Engineer: The site on this bacterial ribosomal RNA small subunit methyltransferase D mixes hydrophobic strand residues with charged side chains and exposed backbone. How does a 68-residue minibinder cover the greasy parts while satisfying the polar ones?

The target sequence is: MKPGFVRVIGGKWRGRRLKVPEMPGLRPTPDRVRETLFNWLGQKLGGTRCLDLFAGSGALGFEALSRGAEYVELVDQSADVVRLLKEELAQFKAENALVYCARVPAGLRPPAQPFDIVFLDPPYQEDLLLPCCHYLEEKGYLANSALIYLEARAIIKDNDLPQRWHIIKAQQAGQVYYHLAVRDTK

The starting binder is: MEEAAENLNFRSPASRELFERLRRQRESMRRSLLGFSEEERKLIFRKIYEKNGYTDEEELERIFEAIQ

In silico complex, binder last:
């Protein structure tokens, strides 16, 4: 039987393991892809507010916390996933995070402050990515110069995204495409 | 400041608006906790510039120098 874990790659929790929920269709972002993403982010996490919209195992949100994010919100529509994430946060003694259960995007909490970094890794079968991008922009979730991570089964073009968003990094791994976009100030 | 205005020739409202947009973007990145490198700033300016229909590399380079 294969254990369901992902490891934290860097930061103060480097090498620690997160349990992966046993849920249909739930797959953690591969280590290599997470390494690429956090290499793209580099030293940008310190003091930032991050949002992990389809948290799943929490691999992205926990990595952000490990690397010095000031505050992370983790959201998942599964109550079982949220319960496990709360247990993992307690195990890590993480005090600067919030986990809640909501359908994304309509059930999201209004932000107290805009986010600096957002991770959008939706289940690809539900075509949620672009609707979520537009919802976040329209409802004021993003700071000026915020960074948005986008994972999809096809390459995303600038013209698919809100007008103020610009893709500045992109890579393919297998049949999955990973992007980093910046939201400009206009 | 004077060089930027002279080099850009703000006779066109569209050109002036683009320059001011890039200037605001530079200020936003300066205030941001994210810490954007020079290479990242140049890429972001290029993306904004090109999305507005402009392709003049010499003009873009002058803009880079003016609003670093």
């Amino acid at each position: 039987m294969k254990p369901g874990f992902v490891r934290v790659i860097g930061g103060k929790w480097r090498g620690r393991r997160l349990k992966v929920p046993e849920m249909p269709g739930l797959r953690p972002t591969p280590d290599r892809v997470r390494e690429t993403l956090f290499n793209w982010l580099g030293q940008k996490l310190g003091g930032t507010r991050c949002l992990d919209l389809f948290a799943g195992s929490g691999a992205l949100g926990f990595e952000a916390l490990s690397r010095g994010a000031e505050y992370v919100e983790l959201v998942d529509q599964s109550a079982d996933v949220v319960r496990l994430l709360k247990e993992e946060l307690a195990q890590f003694k993480a005090e600067n995070a919030l986990v809640y259960c909501a359908r994304v995007p309509a059930g999201l909490r209004p932000p107290a402050q805009p986010f600096d970094i957002v991770f959008l890794d939706p289940p690809y079968q539900e075509d949620l990515l672009l609707p979520c991008c537009h919802y976040l922009e329209e409802k004021g979730y993003l700071a000026n110069s915020a960074l948005i991570y986008l994972e999809a089964r096809a390459i995303i073009k600038d013209n698919d995204l809100p007008q103020r968003w610009h893709i500045i990094k992109a890579q393919q791994a297998g049949q999955v495409y990973y992007h980093l976009a910046v939201r400009d100030t206009k | 400041m004077e060089e930027a205005a002279e080099n850009l020739n703000f006779r066109s409202p569209a050109s002036r608006e683009l320059f001011e947009r890039l200037r605001r973007q530079r200020e936003s990145m300066r205030r941001s906790l994210l810490g954007f490198s020079e290479e990242e700033r140049k890429l972001i300016f290029r993306k904004i510039y090109e999305k507005n229909g402009y392709t003049d590399e010499e003009e873009l380079e002058r803009i880079f120098e003016a609003i670093q």

Analyst: It uses helix 2, helix 3 and the loop between them. All structures and outcomes here are computed, with effects on binding inferred from models of the complex and not measured.

Engineer: The first round makes R21H and S28D in binder helix 2. R21 forms a salt bridge with target D184, while S28 hydrogen-bonds to target S145 and rests against T185.

Analyst: Predicted affinity increases, and this becomes the parent sequence. H21 lies against target K186, and D28 against N144 and T185. Aspartate may suit these polar neighbors, but neither replacement can be credited alone.

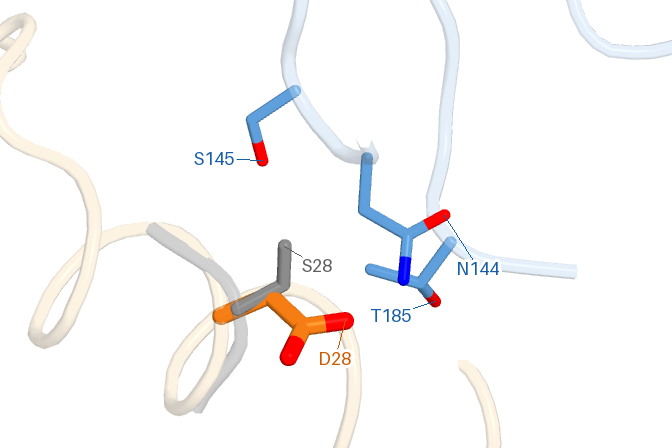
S28D beside target N144, S145 and T185, with the old side chain gray, the new one orange and the target blue. In every panel, a dashed line is a polar contact in that particular model; the text counts only contacts that most of the models share.

Engineer: What about H21E with D28L, changing those contacts with target K186, N144 and T185?

Analyst: The predicted loss is large, with no reliable binding pose, so the parent sequence stays. Glutamate might be repelled by target D184, and leucine cannot hydrogen-bond to its polar neighbors.

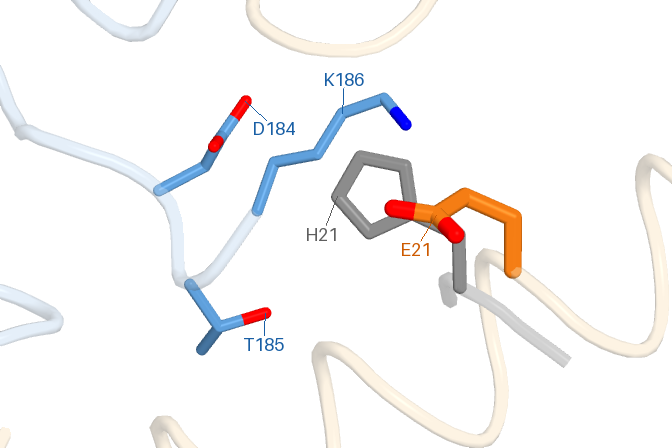
H21E overlaid on the parent's pose, near target D184, T185 and K186.

Engineer: In the binder loop, L34 nestles against target K44, I117 and L147. What does L34I do?

Analyst: It is predicted to destabilize the complex greatly and is dropped. No convincing pose emerges. Isoleucine is just as greasy but branches closer to the backbone, so shape probably matters here.

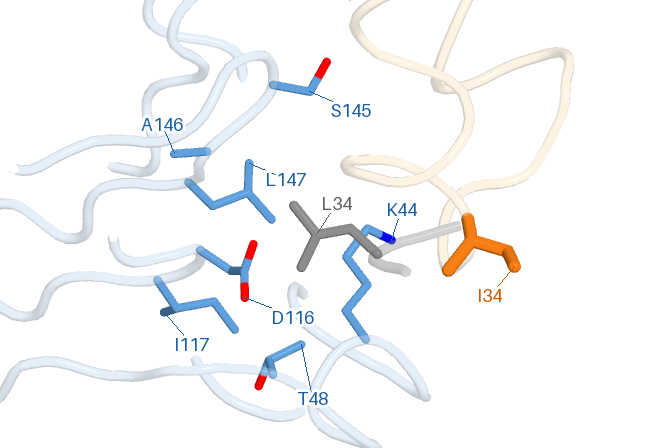
L34I overlaid on the parent's pose, near target K44, I117 and L147.

Engineer: Next are M29L and F36I. Binder M29 only grazes target S145, while F36 lies against K44, S145 and V182.

Analyst: The pair comes out far behind in the prediction, with no dependable pose, and is discarded. Losing the broad aromatic ring is a plausible cause, though M29L may contribute.

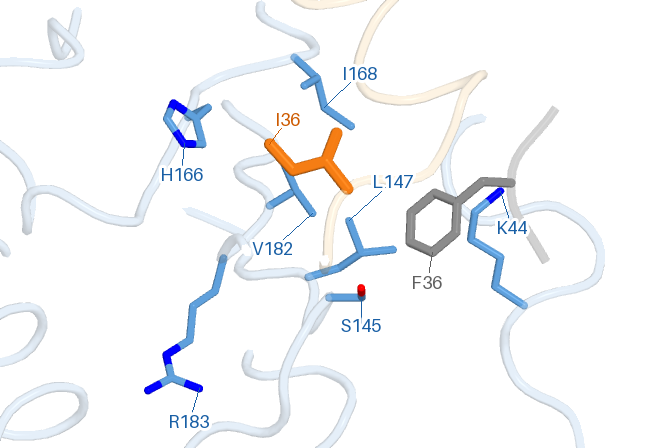
F36I overlaid on the parent's pose, near target K44, S145 and V182.

Engineer: And L34T with K51E? L34 has its hydrophobic contacts, and K51, in binder helix 3, touches target D158, Q163 and H166 and hydrogen-bonds to the backbone of Q163 and W165.

Analyst: Predicted affinity decreases sharply, so neither is kept. The pose is uncertain. Threonine offers less hydrophobic surface, and glutamate brings negative charge toward D158 and backbone carbonyls, so either could be responsible.

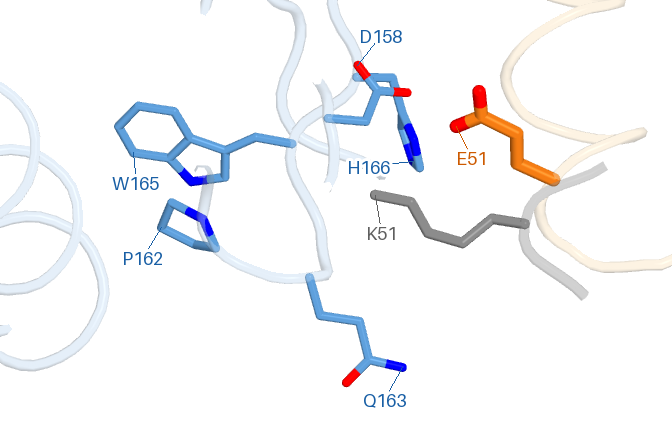
K51E beside target D158, Q163, W165 and H166.

Engineer: Binder L33 leans on target G47. How does L33S fare?

Analyst: The prediction is essentially unchanged, and the parent sequence keeps leucine. Serine still touches G47 and adds a hydrogen bond to its backbone, which suggests that a large hydrophobic group is unnecessary here.

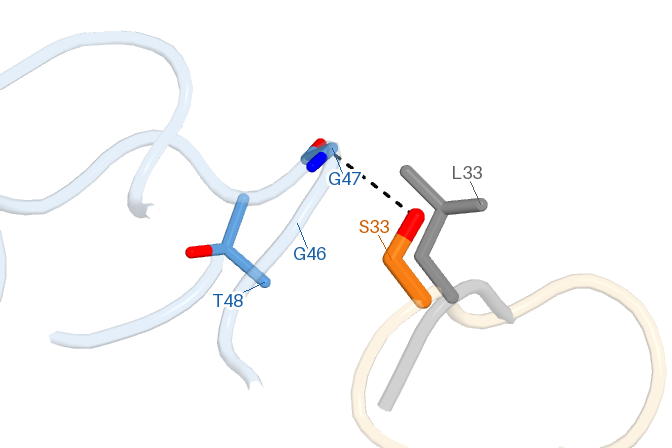
L33S beside target G46, G47 and T48.

Engineer: Now take R24I with I48V. Binder R24 just brushes target T185, and I48 sits against H166 and D184.

Analyst: The predicted effect is strongly negative, with no trustworthy pose, and both are rejected. Valine may be too short to fill the space, or helix 2 may miss its arginine.

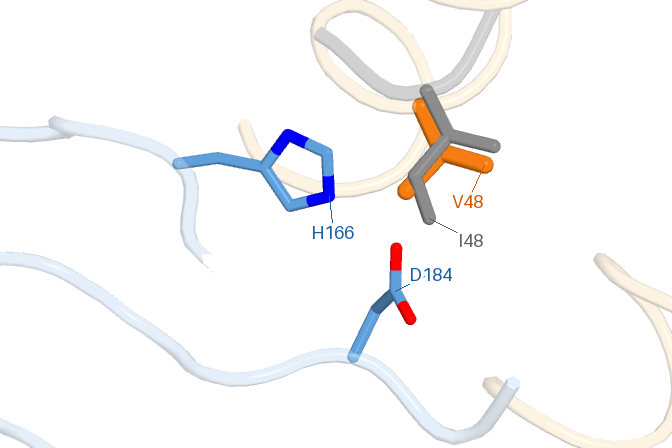
I48V beside target H166 and D184.

Engineer: What of K47P with K51E? Binder K47 forms a salt bridge with target D158, touches H166 and hydrogen-bonds to the I167 backbone. K51 reaches D158 and the backbone of Q163 and W165.

Analyst: A large predicted loss leaves the parent sequence in place. The model finds no settled pose. Two positive charges vanish near D158, and proline probably disrupts helix 3 as well.

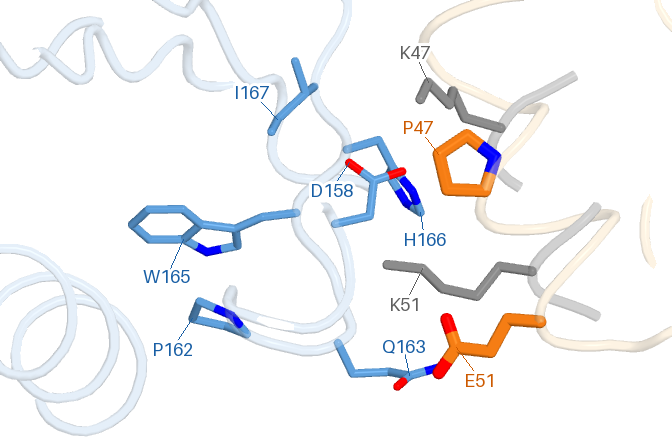
K47P and K51E overlaid on the parent's pose, near target D158, H166 and I167.

Engineer: Suppose K51N alone changes the lysine that bonds to the target backbone at Q163 and W165.

Analyst: Predicted affinity decreases steeply, so lysine stays. No pose is credible. Asparagine can donate hydrogen bonds but is short and neutral, so this position likely needs reach, positive charge or both.

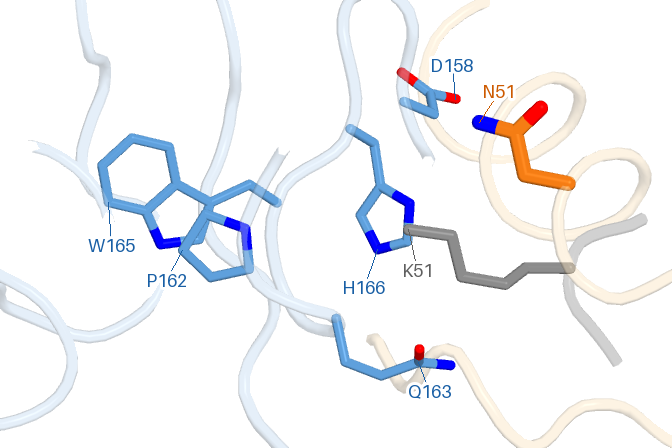
K51N overlaid on the parent's pose, near target D158, Q163 and W165.

Engineer: And K47R, at the lysine that meets target D158, H166 and I167?

Analyst: It is predicted to stabilize the complex and joins the parent sequence. Arginine keeps all three interactions. Elsewhere, binder H21 gains contact with target T185, and D28 gains hydrogen bonds to N144 and T185. The broader guanidinium group may seat the binder better, though the local contacts do not explain the gain.

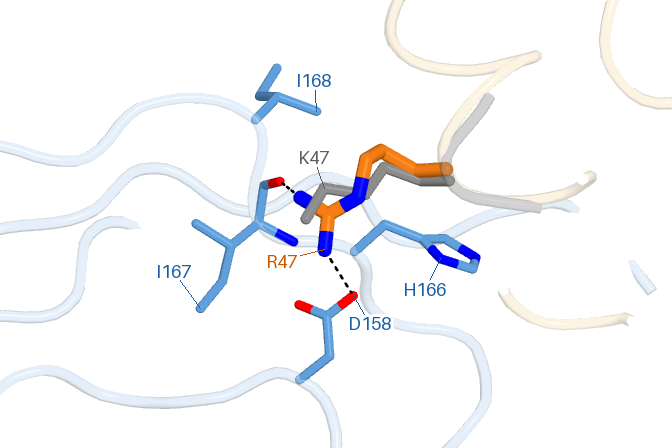
K47R beside target D158, H166 and I167.

Engineer: The next round pairs Q25M with L34I. Binder Q25 hydrogen-bonds to target S145 and the T185 backbone and touches D184. L34 still meets K44, I117 and L147.

Analyst: This comes out behind in the prediction and is not adopted. M25 keeps its neighbors without the hydrogen bonds, and I34 trades target I117 for D116. Binder H21 and M29 gain hydrogen bonds, to D184 and S145, but H21 and R24 lose theirs to the backbone of T185 and K186. Poorer loop packing may contribute, and the effect of Q25M alone is unknown.

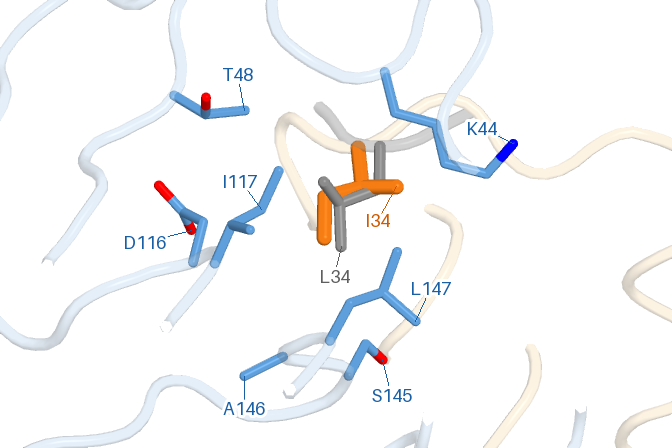
L34I beside target K44, D116, I117 and L147.

Engineer: What if L34I, at that same patch, comes with N7R? N7, in binder helix 1, has no lasting target contact.

Analyst: The predicted effect is heavily negative, and the parent sequence stands. R7 makes no lasting contact either. I34 touches target D116 and L147 but loses K44 and I117, and helix 2 loses hydrogen bonds to N144 and K186. Isoleucine again seems a poor fit.

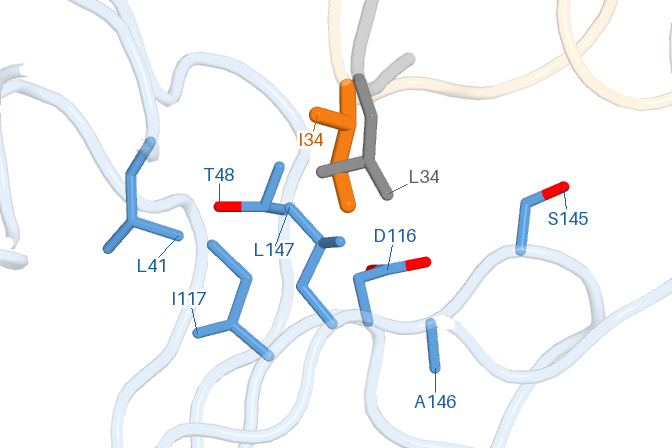
L34I among target D116, I117 and L147.

Engineer: How about L33P, where the leucine touches target G47?

Analyst: Predicted affinity holds about level, so proline is not taken up. It touches target G47, T48 and D116, while binder L34 gains T48 and D116, and both L34 and F36 lose K44. The loop appears to exchange contacts without net benefit.

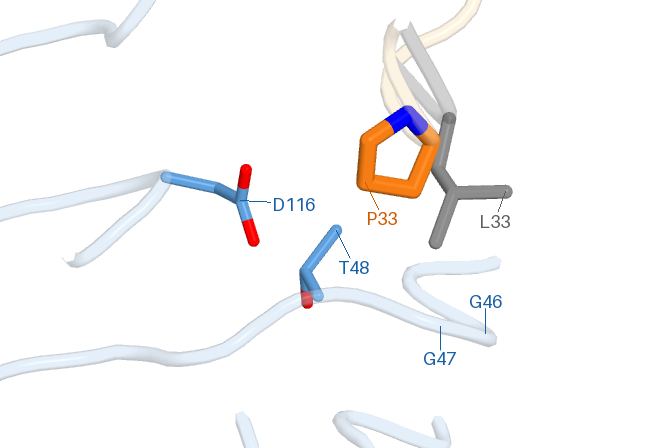
L33P beside target G47, T48 and D116.

Engineer: Consider L34F with R47Q. These change the leucine against target K44, I117 and L147, and the arginine paired with D158.

Analyst: Together they are predicted to destabilize the complex severely and are set aside. No reliable pose is found. Phenylalanine may be too bulky, and glutamine cannot form the salt bridge.

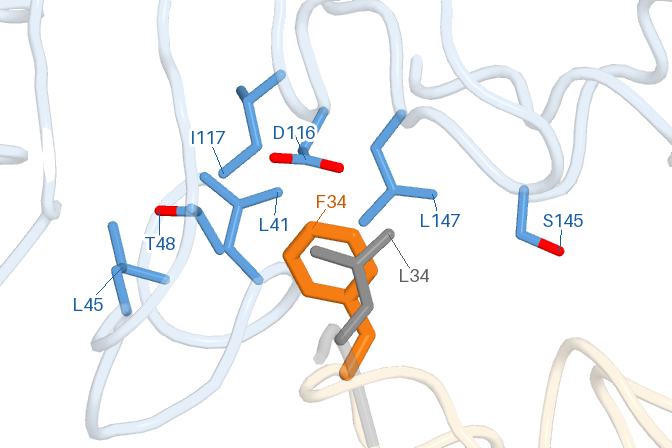
L34F beside target D116, I117 and L147.

Engineer: And L34F at that patch with D28L? Binder D28 now hydrogen-bonds to target N144 and T185.

Analyst: The variant falls far behind in the prediction, without a convincing pose, and is dropped. Crowding at 34 or lost hydrogen bonds at 28 could explain it, but neither replacement appears alone.

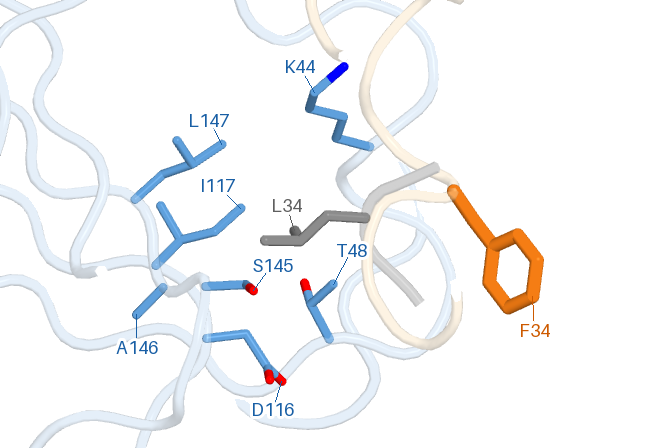
L34F overlaid on the parent's pose, near target K44, I117 and L147.

Engineer: What does L34I do by itself with R47 present, given the leucine's contacts with target K44, I117 and L147?

Analyst: It brings a large predicted loss and is rejected. The pose is again unresolved, so arginine apparently cannot compensate for the altered shape.

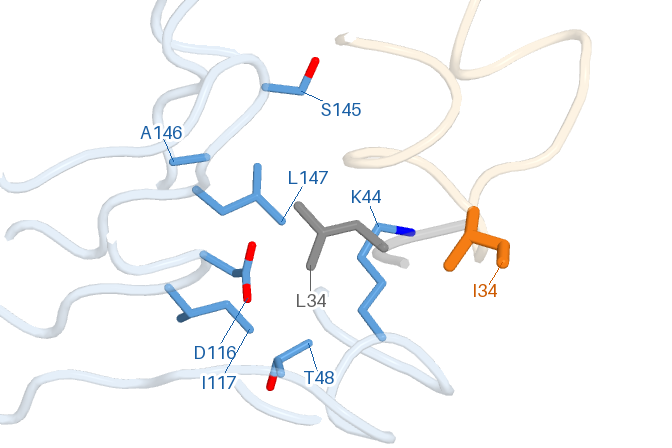
L34I overlaid on the parent's pose, among target K44, I117 and L147.

Engineer: Which design is best overall?

Analyst: The one carrying R21H, S28D and K47R, which comes out far ahead of the start in the prediction and has a confidently modelled interface.

Its sequence is: MEEAAENLNFRSPASRELFEHLRRQREDMRRSLLGFSEEERKLIFRRIYEKNGYTDEEELERIFEAIQ

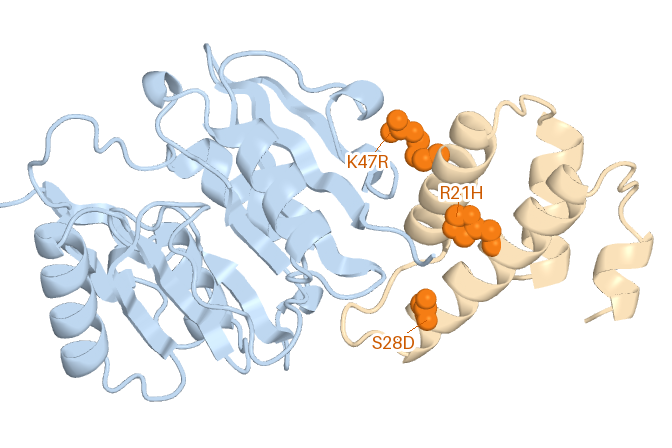
The final complex, with the target pale blue, the binder pale orange and side chains that differ from the start as orange spheres.

Engineer: So what does this target want from a binder?

Analyst: The predictions favor leucine at binder 34, against target I117 and L147, and long, positive side chains at 47 and 51, near D158 and exposed backbone, with arginine preferred at 47. They favor polar residues on helix 2, where H21, R24, Q25 and D28 hydrogen-bond to target N144, S145, T185 and K186, though their separate contributions are unresolved. F36 and I48 look worth keeping, on evidence from paired replacements only. Binder E40 pairs with target K44, and L43 and I44 cover I168 and V182, but none of the three is varied. Position 33 tolerates serine or proline.

The predictions argue most clearly against isoleucine at 34 and asparagine at 51. Less directly, they disfavor threonine or phenylalanine at 34, leucine at 28, and removing or reversing the positive charges facing target D158.